How can a small protein grip a helical surface that mixes charged, polar and nonpolar groups? Its partner has to cover the nonpolar patches while making up for the water that the polar groups lose on burial. The target here is a FaeA-like family protein from Yersinia intermedia, and the starting design is a 90-residue minibinder that meets it mainly with beta strands.

Target sequence: MQKEAVKTARSERQVTQVYGVLSTLCAQRYGPDGEIPPQSAWPKTRDIADLCDISIYLSRQVLLTLVARCKVQVTPHSINNSLRWFIIENKGTVVQGE

Starting binder sequence: MSKELKELLKEIKKIKKESSEIVLLEIMINNIKGLATVVATFYSKKGKVYMVRQNFKRELSEKDAEEIGEAVKKFGFPKIEIIKKKFKKQ

Co-folded model of the target and the binder:
Amino acid sequence: MQKEAVKTARSERQVTQVYGVLSTLCAQRYGPDGEIPPQSAWPKTRDIADLCDISIYLSRQVLLTLVARCKVQVTPHSINNSLRWFIIENKGTVVQGE
Amino acid sequence: MSKELKELLKEIKKIKKESSEIVLLEIMINNIKGLATVVATFYSKKGKVYMVRQNFKRELSEKDAEEIGEAVKKFGFPKIEIIKKKFKKQ
């Protein structure tokens, strides 16, 4: 049981790393009243790839995994030739009925 | 302890109370050019993954990692791992 969780943790470390890096990049971009910035100011796929020292393809795949987990949102289309990514903030609400 | 650490510990405690199936807590400290994000990732027996995060306005040291480790041990997770990552200049 714990051995299986350790193997899962090892395979998930890239996801955890990308989440943390994106979180820091987003924290730098909030407006003075905590407003989410315009989508043109959101981090690019390459910003994550460069910081994490991974390929753009792996960066996009991990970011999409985080979108599927409802932790990250993505623009519906490219802005200046890149999809844009931002953290989803939960306003202190626990998801009921999970 | 700092406000950010207290907020992180509150979220970790909440997950522990709400999920009795957690068998591993992984704490990843990501220092990026004078800032940090701590991601706490929880792994269940059934393979579910839960994540919480906390931003810090400074980089976190080995002493900070030890403080976090000591604090989270009190919650009684079966296994805890702490990982510190450094990143390239932005």
């Amino acid at each position: 049981m714990q051995k299986e969780a350790v193997k899962t943790a090892r395979s998930e470390r890239q996801v955890t790393q990308v989440y943390g890096v994106l979180s820091t990049l987003c924290a730098q971009r909030y407006g003075p009243d905590g407003e989410i910035p315009p989508q043109s100011a959101w981090p690019k796929t390459r910003d994550i790839a460069d910081l994490c020292d991974i390929s753009i393809y792996l960066s996009r795949q991990v970011l999409l995994t985080l979108v599927a987990r409802c932790k990250v949102q993505v623009t519906p289309h490219s802005i200046n030739n890149s999809l844009r990514w931002f953290i989803i903030e939960n306003k202190g609400t626990v998801v009921q009925g999970e | 302890m700092s406000k950010e650490l207290k907020e992180l510990l509150k979220e970790i405690k909440k997950i522990k109370k709400e999920s009795s199936e957690i068998v591993l807590l992984e704490i990843m400290i990501n220092n990026i050019k004078g800032l940090a994000t701590v991601v706490a990732t929880f792994y269940s027996k059934k393979g579910k993954v839960y994540m919480v995060r906390q931003n810090f306005k400074r980089e976190l040291s080995e002493k900070d990692a030890e403080e976090i480790g000591e604090a989270v041990k009190k919650f009684g997770f079966p296994k805890i791992e702490i990982i510190k990552k450094k990143f390239k200049k932005q």

All structures and binding outcomes here are predicted by computer, and none comes from an experiment. Each round makes substitutions in the running best, beginning with the starting binder, and is judged against it.

## Round 1: position 28

Q: Binder Met28, on the first strand, lies against target Arg13, Thr16 and Gln17. What does Met28Ile do?

A: Predicted affinity decreases sharply, so methionine stays. Ile28 reaches only Thr16, which suggests that a shorter, branched side chain cannot span this stretch of helix as flexible methionine does.

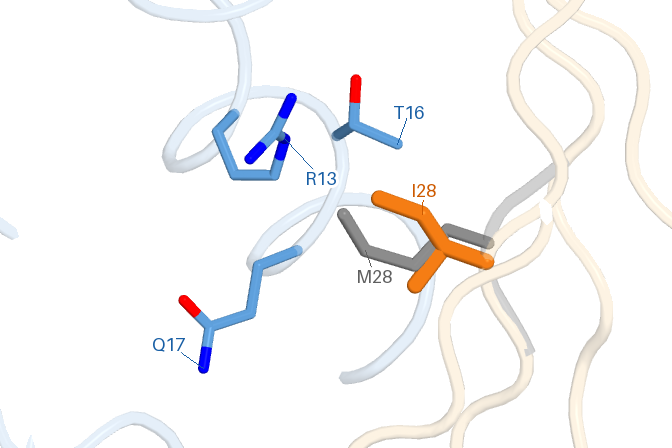
Met28Ile, with the old side chain in gray, the new one in orange, and target Arg13, Thr16 and Gln17 in blue. The close-ups each come from a single predicted structure, whose polar contacts are dashed; the text goes by what most predictions agree on, which may be fewer bonds.

## Round 2: positions 53 and 85

Q: On the third strand, binder Arg53 touches target Tyr19 and Ile87, hydrogen-bonds to Ser23 and forms a salt bridge with Glu89. Binder Lys85, in a loop, has no lasting contact. How does Arg53Lys + Lys85Glu fare?

A: It comes out ahead in the prediction and becomes the running best. Lys53 keeps the salt bridge and rests against Tyr19 and Ser23, while Glu85 grazes target Gln17. Lysine may fit more easily, but neither substitution can be credited alone.

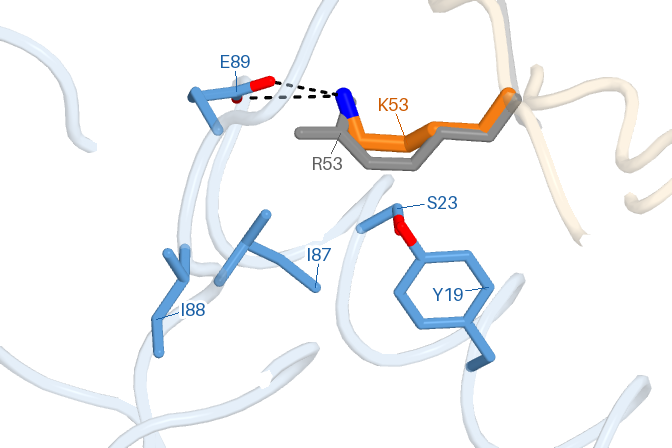
Arg53Lys beside target Tyr19, Ser23, Ile87 and Glu89.

## Round 3: position 53

Q: Binder Lys53 now contacts target Tyr19 and Ser23 and pairs with Glu89. What follows from Lys53Ile?

A: The variant falls far behind in the prediction and is dropped. No reliable bound arrangement emerges, so its contacts are unknown. Isoleucine's inability to form a salt bridge is a plausible contributor.

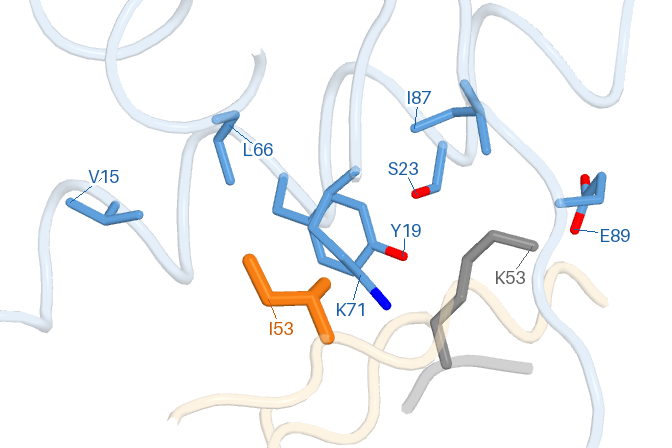
Lys53Ile laid onto the earlier design's pose, near target Tyr19, Ser23 and Glu89.

## Round 4: positions 23 and 53

Q: Binder Val23, on the first strand, touches target Gln2, and binder Lys53 still bridges to target Glu89. What about Val23Ala + Lys53His?

A: Predicted affinity decreases greatly, and neither is kept. The binder cannot be placed with confidence. Histidine, shorter than lysine and mostly neutral, may serve Glu89 poorly, though Ala23 could share the blame.

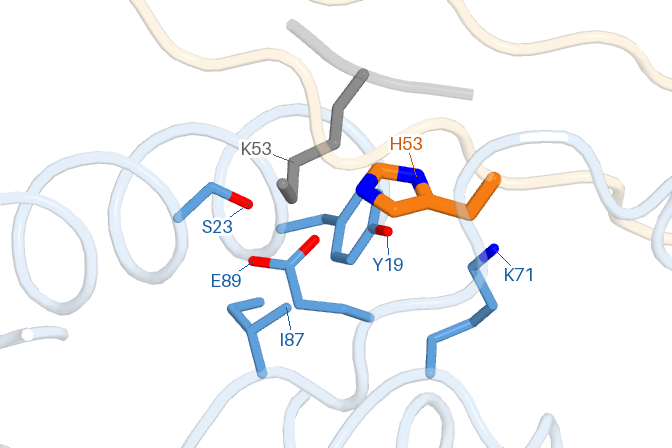
Lys53His superimposed on the earlier pose, with target Tyr19, Ser23 and Glu89.

## Round 5: position 26

Q: Binder Glu26, on the first strand, lies along target Arg13 and forms a salt bridge with it. What happens with Glu26Arg?

A: It comes out far behind in the prediction, so glutamate remains. Arg26 only brushes target Ala9, Glu12 and Arg13, and binder Leu24, Met28 and Ile32 each lose a contact. Repulsion between the arginines is a likely cause, and a new bridge from binder Glu85 to Arg13 apparently cannot compensate.

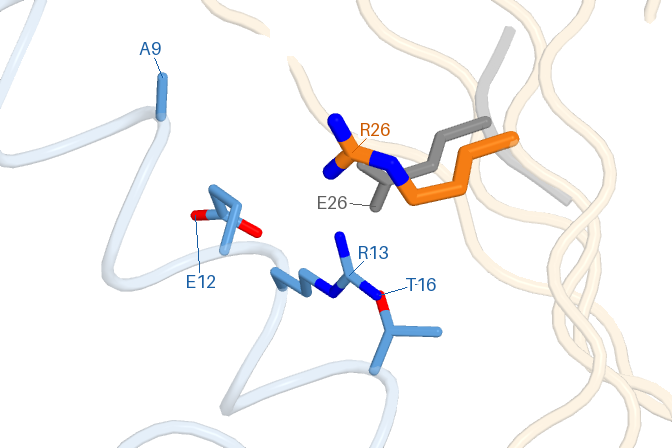
Glu26Arg facing target Ala9, Glu12, Arg13 and Thr16.

## Round 6: position 87

Q: Binder Phe87, in a loop, rests on target Val21. How does Phe87Arg compare?

A: Predicted affinity increases, and Arg87 joins the running best. It hydrogen-bonds to the backbone of target Leu51, and binder Glu85 settles against target Gln17. These gains may outweigh the contacts lost between binder Ile32 and target Leu51 and between binder Leu35 and target Thr24.

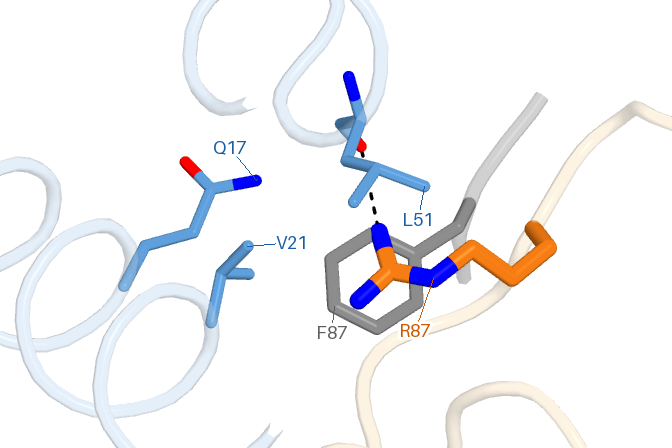
Phe87Arg with target Gln17, Val21 and Leu51.

## Round 7: position 53

Q: Binder Lys53 reaches past target Tyr19 and Ser23 to Glu89. What is the effect of Lys53Ser?

A: The design comes out behind in the prediction, leaving lysine in place. Ser53 makes only faint contact with Tyr19 and Ser23 and has no salt bridge, while binder Met51 loses target Thr16. Serine probably lacks both the reach and the charge for this spot.

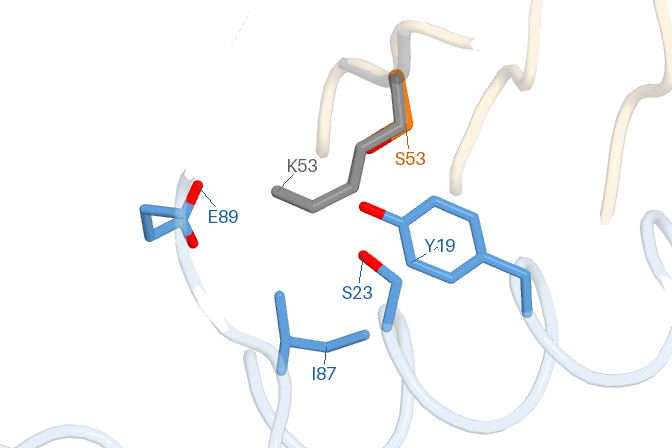
Lys53Ser near target Tyr19, Ser23, Ile87 and Glu89.

## Round 8: positions 23 and 53

Q: Binder Val23 now just skims target Gln2 and Ala5, while binder Lys53 holds its usual partners. Where does Val23His + Lys53Val land?

A: Far behind in the prediction, and both are discarded. There is no trustworthy model of the complex. Valine may share isoleucine's difficulty at position 53, but the effect of His23 cannot be separated out.

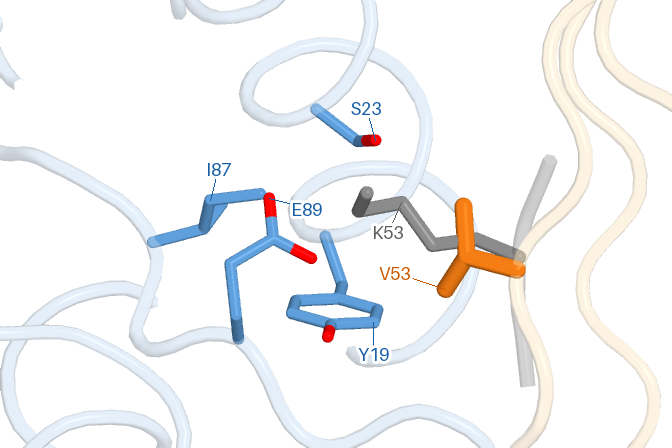
Lys53Val alongside target Tyr19, Ser23, Ile87 and Glu89.

## Round 9: positions 15 and 43

Q: Binder Ile15, in the first helix, makes no persistent target contact. Binder Tyr43, on the second strand, covers target Thr8, Ala9 and Glu12. What does Ile15Ser + Tyr43Phe bring?

A: Predicted affinity decreases, and the pair is set aside. Phe43 covers the same residues, so these contacts do not explain the result. The missing hydroxyl could matter, or serine could unsettle the binder's own fold.

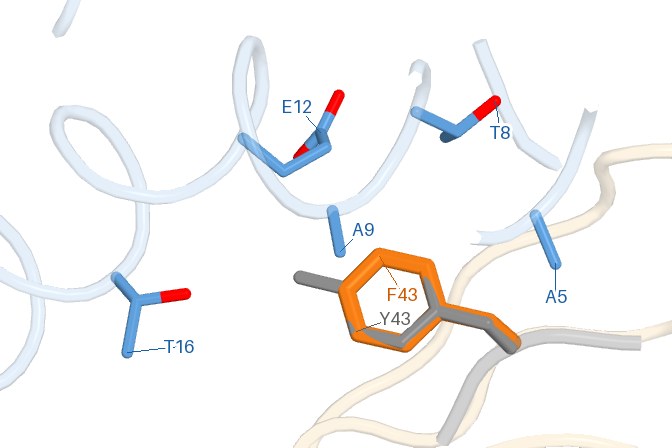
Tyr43Phe against target Thr8, Ala9 and Glu12.

## Round 10: position 30

Q: Binder Asn30, on the first strand, sits over target Gly20. How does Asn30Val perform?

A: It moves ahead in the prediction and is carried forward. Val30 touches both Gly20 and target Val21, and a nonpolar, strand-favoring residue plausibly suits this patch. Elsewhere, binder Arg87 trades its hydrogen bond for packing against target Leu51, and binder Lys88 loses a salt bridge to target Asp53.

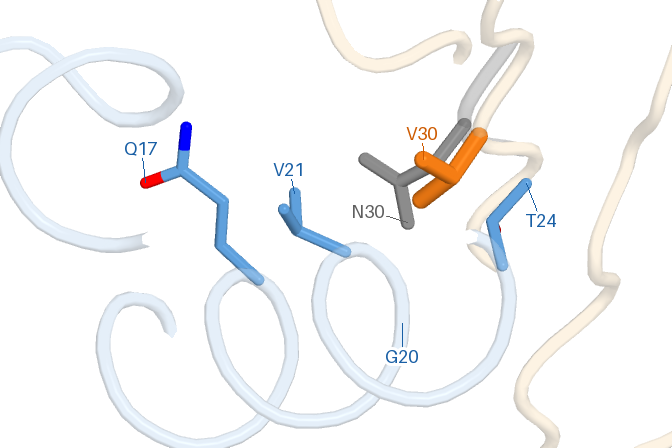
Asn30Val over target Gln17, Gly20, Val21 and Thr24.

## Round 11: position 78

Q: Binder Pro78 lies in a loop, without a regular target partner. What comes of Pro78Thr?

A: Predicted affinity is essentially unchanged, and proline stays. Thr78 meets target Gln2, binder Tyr43 adds target Ala5, and binder Lys88 regains its bridge to target Asp53. These peripheral contacts seem to offer little net benefit.

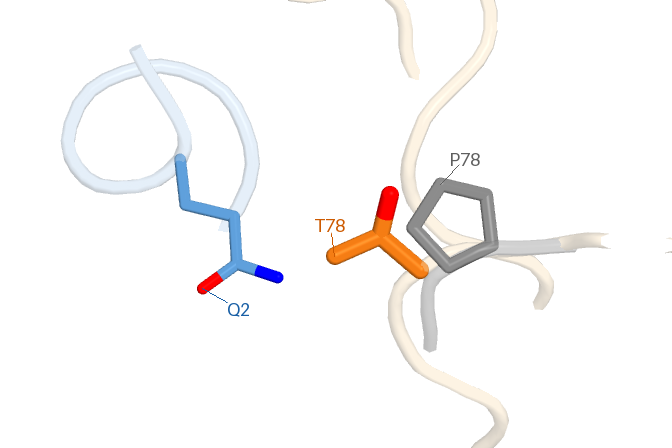
Pro78Thr next to target Gln2.

## Round 12: position 37

Q: Binder Thr37, on the second strand, touches target Ser23 and hydrogen-bonds to the side chain and backbone of target Thr24. What does Thr37Phe do?

A: A large decrease in predicted affinity keeps threonine in the running best. Phe37 lies on target Gly20 without those hydrogen bonds, and the bond from binder Thr41 to target Thr16 also disappears. The bulky ring may shift the strand along with removing a useful hydroxyl.

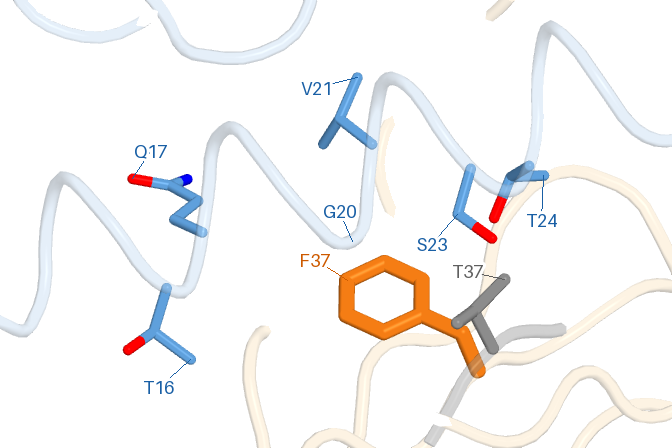
Thr37Phe among target Gly20, Ser23 and Thr24.

## Round 13: position 18

Q: Binder Glu18, in the first helix, has no sustained target contact. How does the charge reversal Glu18Lys turn out?

A: It comes out about level in the prediction and is not adopted. Lys18 finds no steady partner either, which probably explains the indifference to charge.

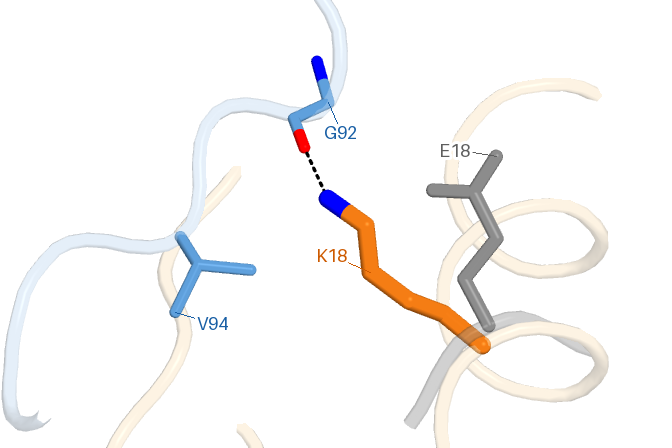
Glu18Lys shown with target Gly92 and Val94.

## Round 14: position 35

Q: Binder Leu35, on the second strand, leans on target Ala27 and Gln28. What happens with Leu35Ile?

A: Predicted affinity holds roughly steady, and leucine is retained. Ile35 contacts target Thr24 and Gln28, and the backbone of binder Ile32 gains a hydrogen bond to Gln28. Either isomer appears able to cover this part of the helix.

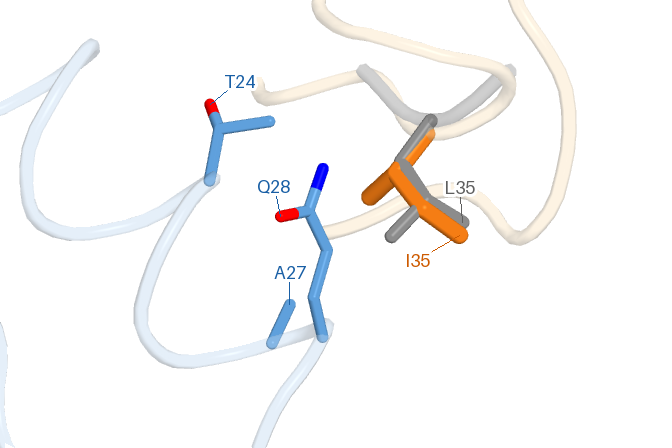
Leu35Ile beside target Thr24, Ala27 and Gln28.

## Round 15: positions 37 and 44

Q: Binder Thr37 hydrogen-bonds to target Thr24, and Ser44, on the same binder strand, lightly touches target Ala5. How does Thr37Tyr + Ser44Leu fare?

A: The pair ends up far behind in the prediction and is rejected. Its placement on the target is uncertain. An oversized ring at position 37 would fit the phenylalanine result, although Leu44 may contribute.

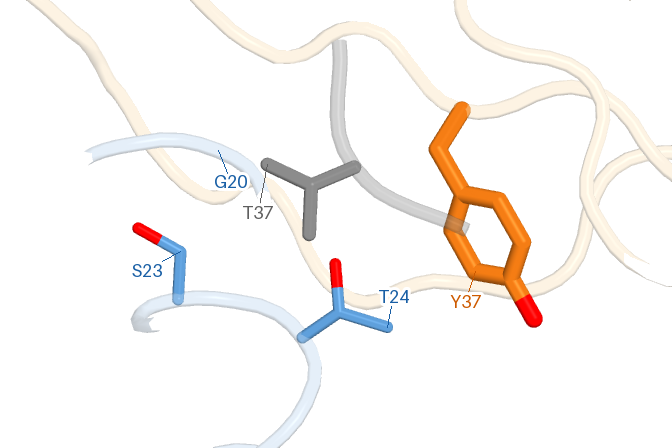
Thr37Tyr overlaid on the earlier pose, with target Gly20, Ser23 and Thr24.

## Round 16: position 18

Q: Binder Glu18 still lacks a stable target contact. What does shortening it through Glu18Asp do?

A: The prediction scarcely changes, and glutamate stays. Asp18 is likewise unengaged, consistent with a position outside the interface.

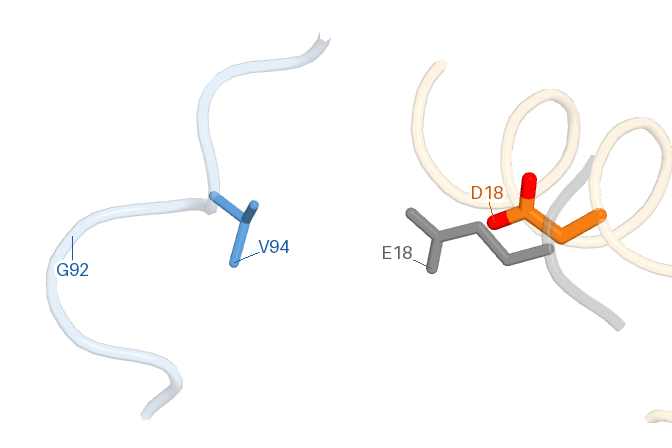
Glu18Asp shown with target Gly92 and Val94.

## Round 17: positions 11 and 32

Q: Binder Glu11, in the first helix, has no consistent target partner, while binder Ile32, on the first strand, covers target Val21 and Thr24. What results from Glu11Asp + Ile32Gln?

A: Predicted affinity decreases steeply, and the running best stands. No dependable complex is available to inspect. Polar glutamine may suit the Val21 patch poorly, or aspartate may weaken the binder's helix.

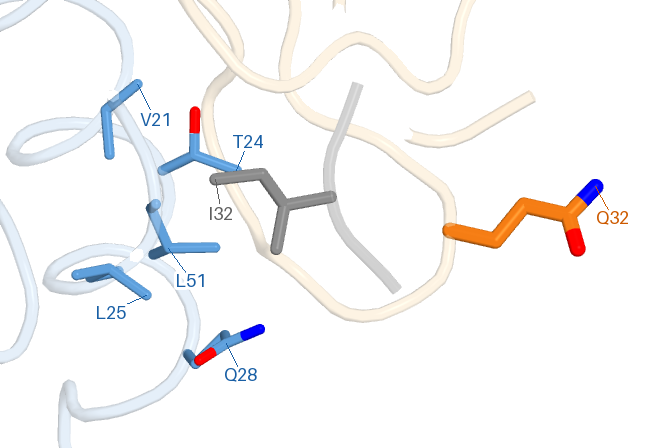
Ile32Gln placed on the earlier pose, near target Val21, Thr24 and Gln28.

## What this target wants

The overall best design carries Asn30Val + Arg53Lys + Lys85Glu + Phe87Arg. It comes out far ahead of the start in the prediction, with a confidently modelled interface.

Final binder sequence: MSKELKELLKEIKKIKKESSEIVLLEIMIVNIKGLATVVATFYSKKGKVYMVKQNFKRELSEKDAEEIGEAVKKFGFPKIEIIKEKRKKQ

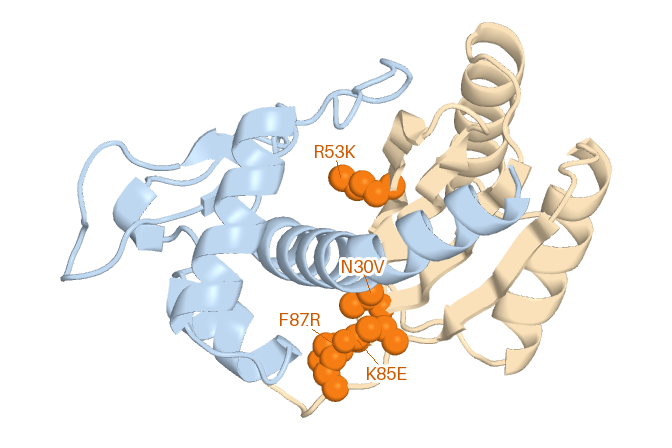
The whole final complex, with the target in pale blue, the binder in pale orange and the side chains that differ from the start as orange spheres.

The predictions favor a row of nonpolar side chains along the binder's first strand: long, flexible Met28 across target Arg13, Thr16 and Gln17, compact Val30 over target Gly20 and Val21, and probably Ile32 beside it. On the second strand, they favor a small hydrogen-bonding residue, Thr37, opposite target Thr24, and accept leucine or isoleucine at position 35. Binder Val39, Thr41, Tyr43 and Met51 also carry the modelled interface, though none is varied alone.

Around this center, the predictions favor complementary charges, with binder Glu26 facing target Arg13 and binder Lys53 reaching target Glu89. In the binder's loop, arginine is preferred to phenylalanine at position 87, and Glu85 hydrogen-bonds to target Gln17, although its separate value is unknown.

The choices to avoid, by these predictions, are a positive charge at binder position 26, a shorter branched residue at 28, an aromatic ring at 37 and a shorter uncharged residue at 53. The substitutions tried at positions 18 and 78 make little predicted difference.